Design review of a nanobody against a Promicromonospora methyltransferase family protein

The starting design is a 119-residue nanobody (VHH) that finds no reliable placement on its target, a methyltransferase family protein from Promicromonospora, possibly represented here by a single domain. All structures and outcomes below come from computation, and no affinity is measured.

Target sequence: MAAPSAVPTLIPAVSSAPPDLLSILDINRAAYDILARTYKGTAAVRQENAKKWLIQRLPEITTAGQRTALDVGCADGTHSRVLSALGYTVTGVDFSAQMISAARELTDDPTLPNKPSLLHGEFLAGRYVDEDGTRARIDGARFDLVLATAFVHLFPPDADDDAVRKVLSHVAPGGTALLSTTAAMSNRRGLELKVGAGGQVARRWRNHYTLEYFVWLVREAARDVFGVKVPVRPWVVVDPDSEGKLWVDVVVTRPA

Starting nanobody: QVQLVESGGGLVQAGGSLRLSCAASGSIFANNIYGWYRQAPGKQRELVAAIDSLGLVDYADSVKGRFTISRDNAKNTVYLQMNSLKPGDTAVYYCNLVLYFPANADDYWGQGTQVTVSS

Residues are numbered sequentially along each chain, without an antibody numbering scheme. Replacements are always in the binder, and each mutant is compared with the parent sequence, the best design up to that point.

For Ile33Asn/Asn96His, in CDR1 and CDR3, the predicted binding outlook is negative. Neither this mutant nor its parent settles into a dependable pose, so contacts cannot explain the decline. The starting sequence remains the parent.

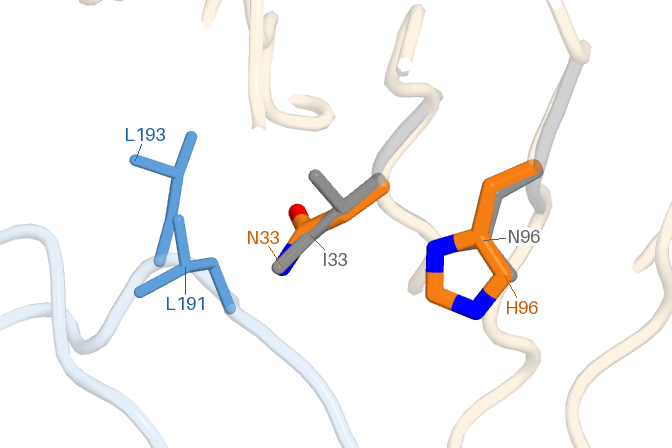
Ile33Asn/Asn96His near target Leu191 and Leu193, with the old binder laid onto the new pose, old side chains in gray, new ones in orange and target residues in blue. Here and below, any dashes link polar atoms that lie close in one sampled model; a bond that most other predictions lack is treated as absent in the text.

With Asn31Asp in CDR1, the binder is predicted to outperform the parent sequence. A well-defined pose emerges, in which Asp31 forms a salt bridge with target Arg203. Aspartate is nearly the same shape as asparagine, so the added negative charge is the likely cause. The replacement is carried forward.

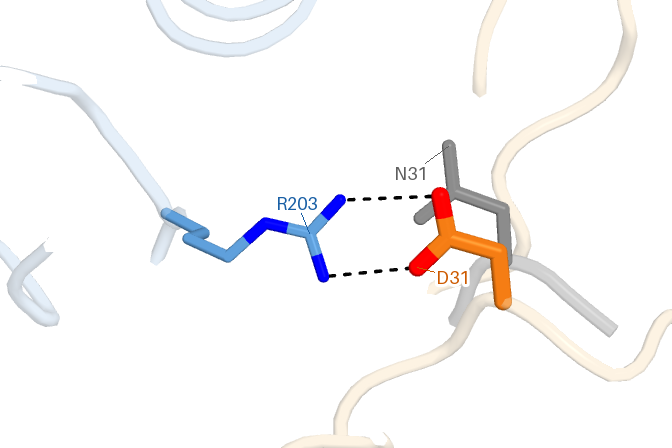
Asn31Asp with target Arg203.

The Leu56Gly mutant, in CDR2, is expected to engage the target far less strongly than the parent sequence. Leu56 rests against target strand residues Leu191, Glu192, Leu193 and Arg203, and with glycine the pose becomes uncertain. Removing the side chain probably uncovers a nonpolar patch and may also loosen the loop. Leu56 stays.

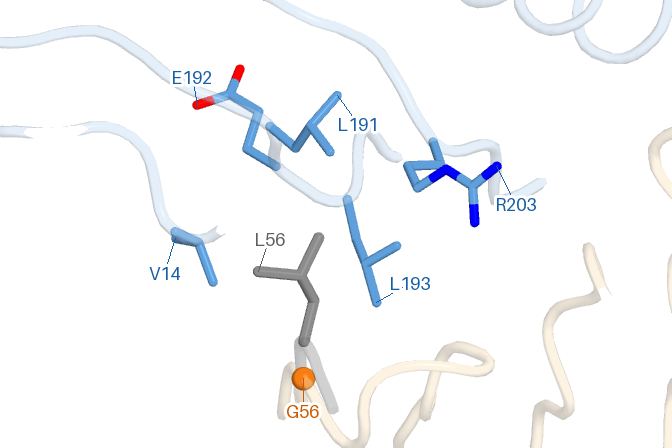
Leu56Gly laid onto the earlier pose, with target Leu191, Glu192, Leu193 and Arg203.

Changing CDR3 by Tyr100Asn has no net effect on predicted binding. Tyr100 lies against target Ala30 and hydrogen-bonds to the backbone of target Arg203, whereas Asn100 only grazes target Ile34 and Arg203. The pose shifts: binder Tyr37 and Leu47 lose their hold on target Val201, and binder Asp106 no longer rests against target Arg37. The contacts do not explain why these losses cost so little. The parent sequence is unchanged.

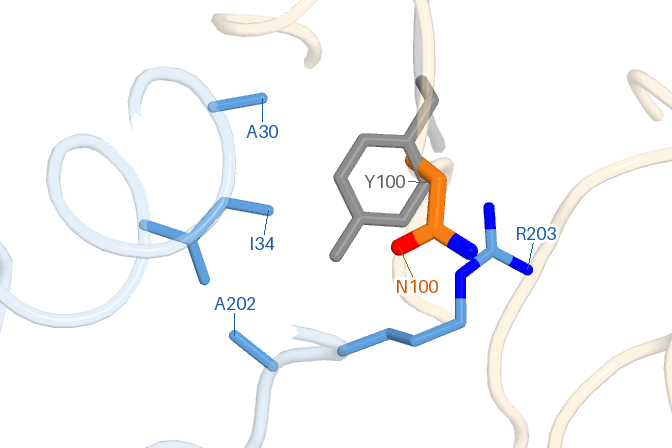
Tyr100Asn with target Ala30, Ile34, Ala202 and Arg203.

Under Tyr100Asp/Asp106Tyr, both in CDR3, the modelled interface becomes weaker. Asp100 trades the tyrosine's contacts for packing against target Ile34 and a salt bridge to Arg203. Tyr106 makes no lasting contact, giving up the packing and salt bridge that Asp106 has with target Arg37. As the pose shifts, binder Ile33 meets target Val201, while binder Tyr37 exchanges its hydrogen bond to the Val201 backbone for contact with target Gly199. Neither replacement can be blamed alone, and both are dropped.

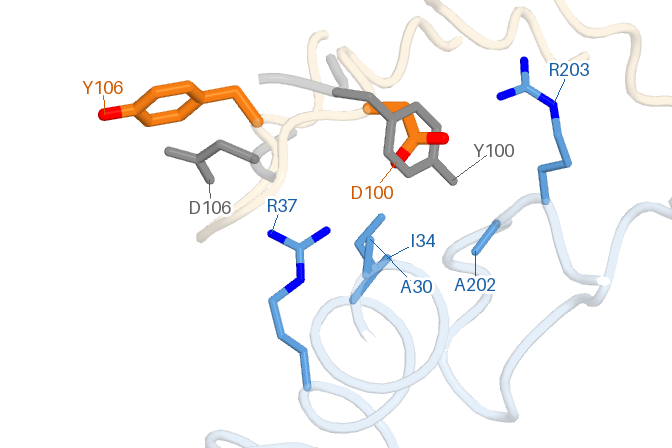
Tyr100Asp/Asp106Tyr with target Ala30, Ile34, Arg37 and Arg203.

For Ser53Met in CDR2, the computed outlook is strongly negative. Ser53 makes only slight contact with target Arg203, yet methionine leaves the binder without a reliable pose. A long nonpolar side chain may crowd the arginine or disturb the loop. Serine is retained.

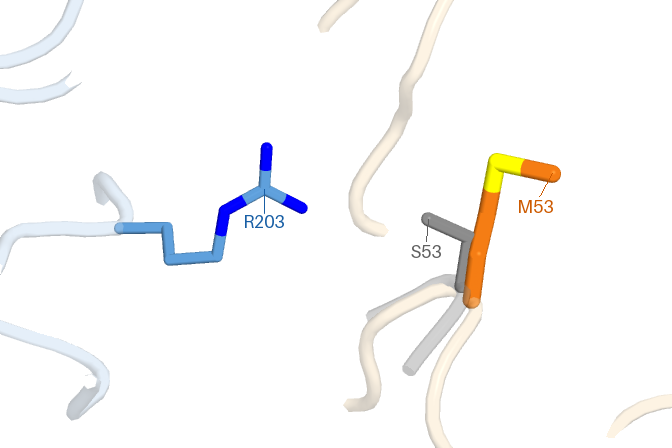
Ser53Met laid onto the earlier pose, with target Arg203.

With Ala50Asn/Asp58Met, both in CDR2, the binder is predicted to fall far short of the parent sequence. Ala50 sits against target Val201 and Asp58 against target Leu193, and the mutant cannot be placed with confidence. A larger, polar asparagine might fit poorly against valine, but its effect cannot be separated from the methionine's. Neither is kept.

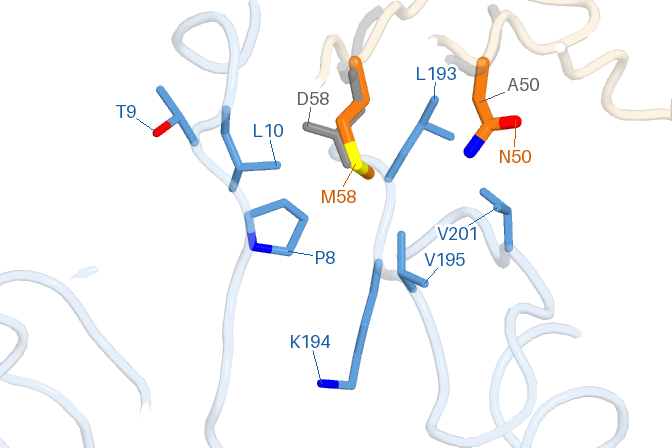
Ala50Asn/Asp58Met with target Leu193, Val195 and Val201.

The Val57Ile/Asp106Glu mutant is expected to engage the target about as strongly as the parent sequence. In CDR2, valine and isoleucine alike only brush target Leu193. Glu106 keeps the negative charge but loses the salt bridge, hardly reaching target Arg37, while binder Tyr100 gains contact with target Ile34. That bridge may be dispensable, or the new packing may offset its loss. The parent sequence stands.

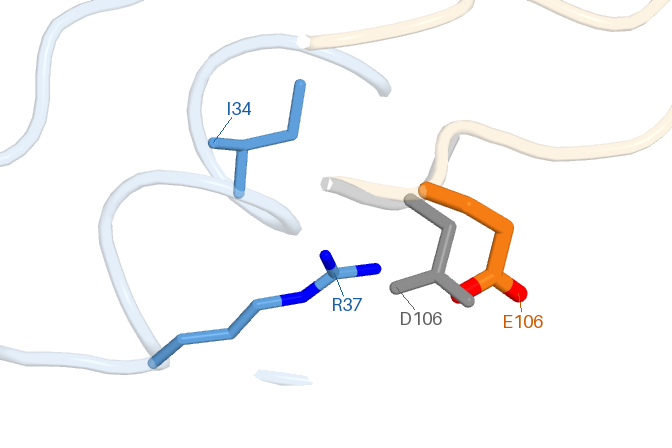
Asp106Glu with target Ile34 and Arg37.

The binder is next changed by Asp58Glu/Asp106Ser, with no net effect on computed binding. Glu58 lies against target Leu193 as aspartate does. Ser106 retains only a faint contact with target Arg37, and binder Tyr100 again picks up target Ile34. This suggests that position 106 need not be acidic. The pair is not adopted.

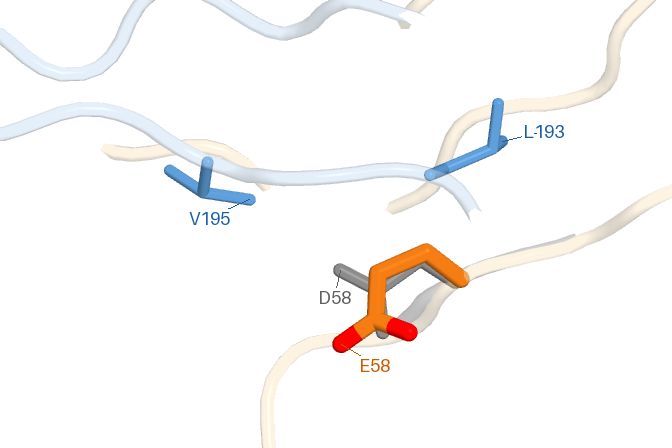
Asp58Glu with target Leu193 and Val195.

Under Asp52Tyr in CDR2, the predicted interface becomes much weaker. Asp52 both touches target Leu193 and forms a salt bridge with target Arg203; with tyrosine, no dependable pose remains. Lost charge and added bulk could each contribute. Asp52 stays.

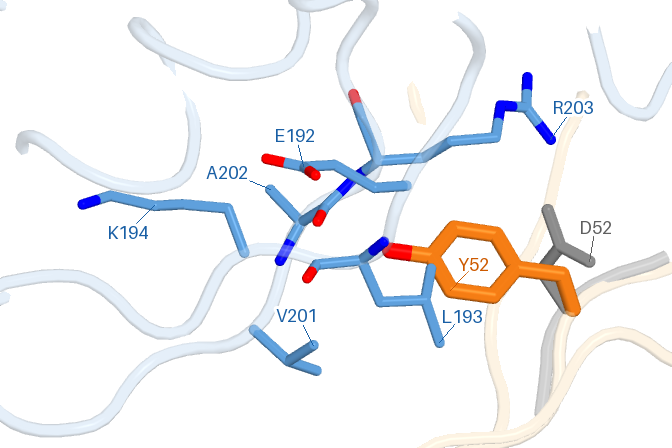
Asp52Tyr laid onto the earlier pose, with target Leu193, Val201 and Arg203.

For Tyr100Phe, the predicted outlook is sharply negative. The parent's contact with target Ala30 and hydrogen bond to the Arg203 backbone give way to an uncertain pose. Only a hydroxyl is removed. Since asparagine is tolerated here, one inference is that a bulky ring needs that polar anchor while a smaller side chain can do without it. The replacement is discarded.

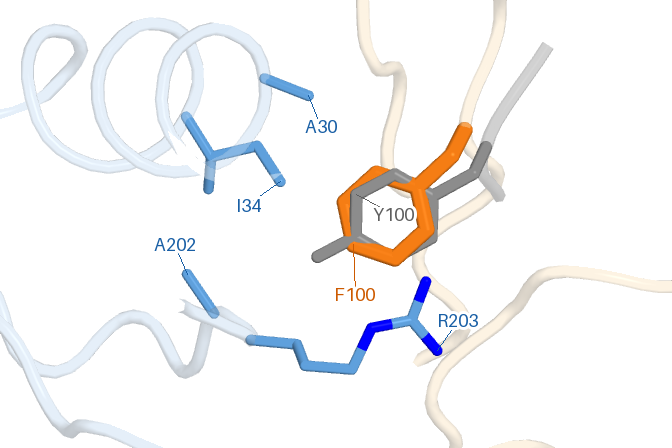
Tyr100Phe with target Ala30, Ile34, Ala202 and Arg203.

With Ser53Ile, the binder is predicted to perform far below the parent sequence. As with methionine, serine's light touch on target Arg203 is replaced by an unresolved pose. Both branched and unbranched nonpolar bulk therefore appear unwelcome here, and serine remains.

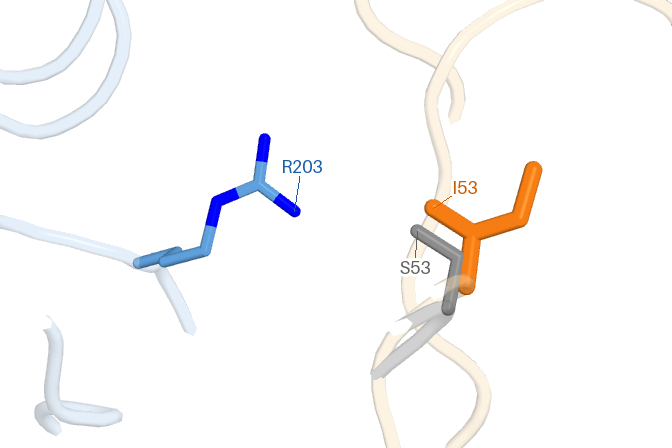
Ser53Ile with target Arg203.

The Asp58Tyr mutant is expected to engage the target more strongly than the parent sequence. Aspartate contacts target Leu193, whereas tyrosine spans Leu193 and Val195. Elsewhere, binder Asp107 gains a hydrogen bond to target Gln200. A broad aromatic ring plausibly suits this nonpolar strand surface better than a carboxylate does. Tyr58 joins Asp31 in the parent sequence.

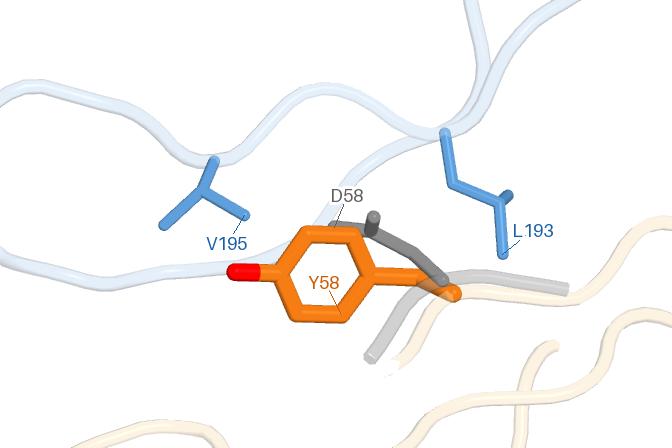
Asp58Tyr with target Leu193 and Val195.

Applying Tyr100Phe to this parent impairs predicted binding. Tyr100 here rests against target Ala30 and Arg203 and hydrogen-bonds to the Arg203 backbone; Phe100 contacts target Ile34 instead. Binder Ile33 gains contact with target Val201, but the bond from binder Asp107 to target Gln200 disappears. The pose is defined this time, though the ring again seems to fare worse without its hydroxyl. The mutant is set aside.

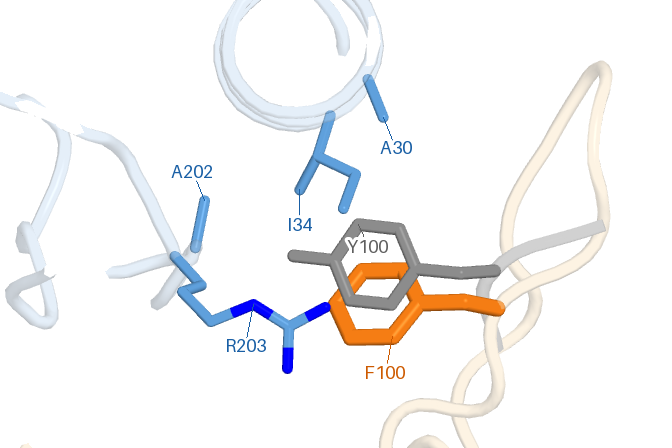
Tyr100Phe in the Tyr58 background, with target Ala30, Ile34 and Arg203.

Under Val98Leu/Tyr100Leu, both in CDR3, the modelled interface becomes stronger. Leu98 lies against target Ile34, as valine does, while Leu100 gives up the tyrosine's contacts and only skims target Ile34 and Arg203. Binder Ile33 loses contact with target Arg203, binder Tyr37 loses its hydrogen bond to the target Val201 backbone, and binder Ala50 no longer meets Val201. The contacts therefore do not account for the gain. The leucines may fit better around Ile34, but neither can be credited alone. Both are carried forward.

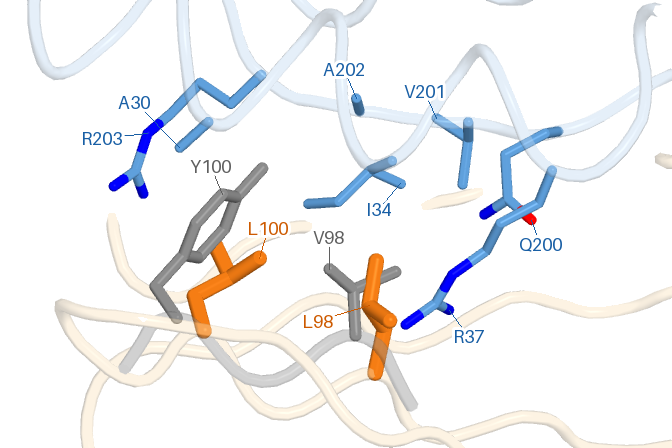
Val98Leu/Tyr100Leu with target Ala30, Ile34, Arg37 and Arg203.

For Ser53Thr, the computed outlook is negative. Threonine turns serine's marginal contact with target Arg203 into a hydrogen bond. Binder Ile33 and Ala50 also gain contact with target Val201, and binder Tyr37 bonds to the backbone of target Gly199. These additions do not explain the decline, although it fits the inference that position 53 tolerates little extra bulk. Serine is kept.

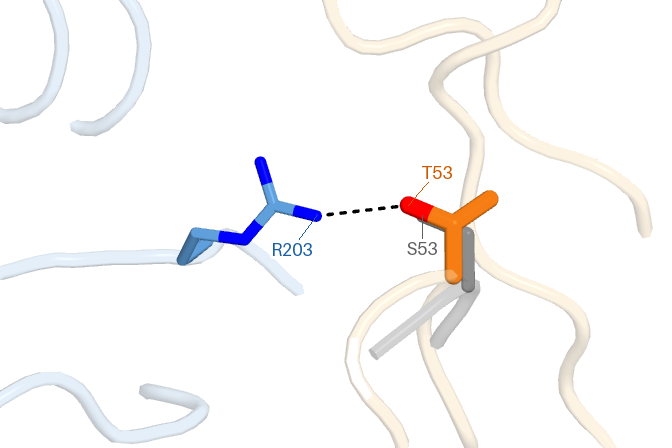
Ser53Thr with target Arg203.

The best design overall carries Asn31Asp/Asp58Tyr/Val98Leu/Tyr100Leu. It is predicted to bind far better than the starting nanobody, with a confidently modelled interface.

Final nanobody: QVQLVESGGGLVQAGGSLRLSCAASGSIFADNIYGWYRQAPGKQRELVAAIDSLGLVYYADSVKGRFTISRDNAKNTVYLQMNSLKPGDTAVYYCNLLLLFPANADDYWGQGTQVTVSS

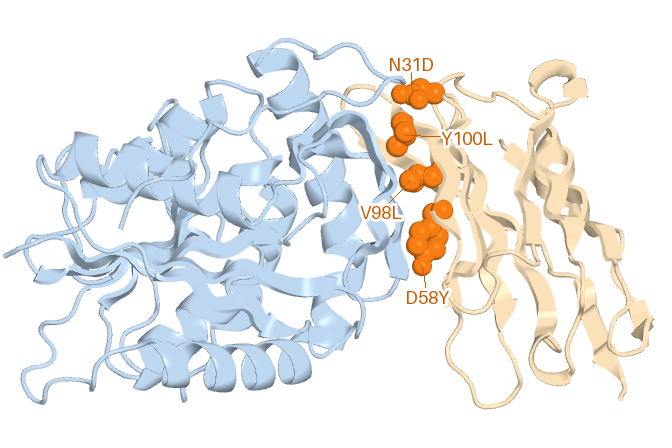
The final complex, with the target in pale blue, the binder in pale orange and side chains that differ from the start as orange spheres.

On this target, the predictions favor short acidic side chains at binder positions 31 and 52, both paired with target Arg203, and nonpolar cover for the surrounding strands. Binder Leu54 lies against Arg203, Leu56 covers target Leu191 through Leu193 as well as Arg203, and aromatic Tyr58 spans target Leu193 and Val195. Framework Leu47 meets target Val195 and Val201, while binder Ile33 meets target Ala202. On the helical side, binder Leu98 and Ala105 sit against target Ile34, and the Ala105 backbone hydrogen-bonds to target Arg37. Leucines at binder positions 98 and 100 are favored as a pair, and a salt bridge from position 106 appears optional.

The predictions argue against glycine at binder position 56, tyrosine at 52, phenylalanine at 100, and the larger side chains tried in place of Ser53. They also disfavor Ile33Asn/Asn96His, Ala50Asn/Asp58Met and Tyr100Asp/Asp106Tyr, each tested only as a pair. Even at target Arg203, an added hydrogen bond or salt bridge does not by itself ensure better predicted binding.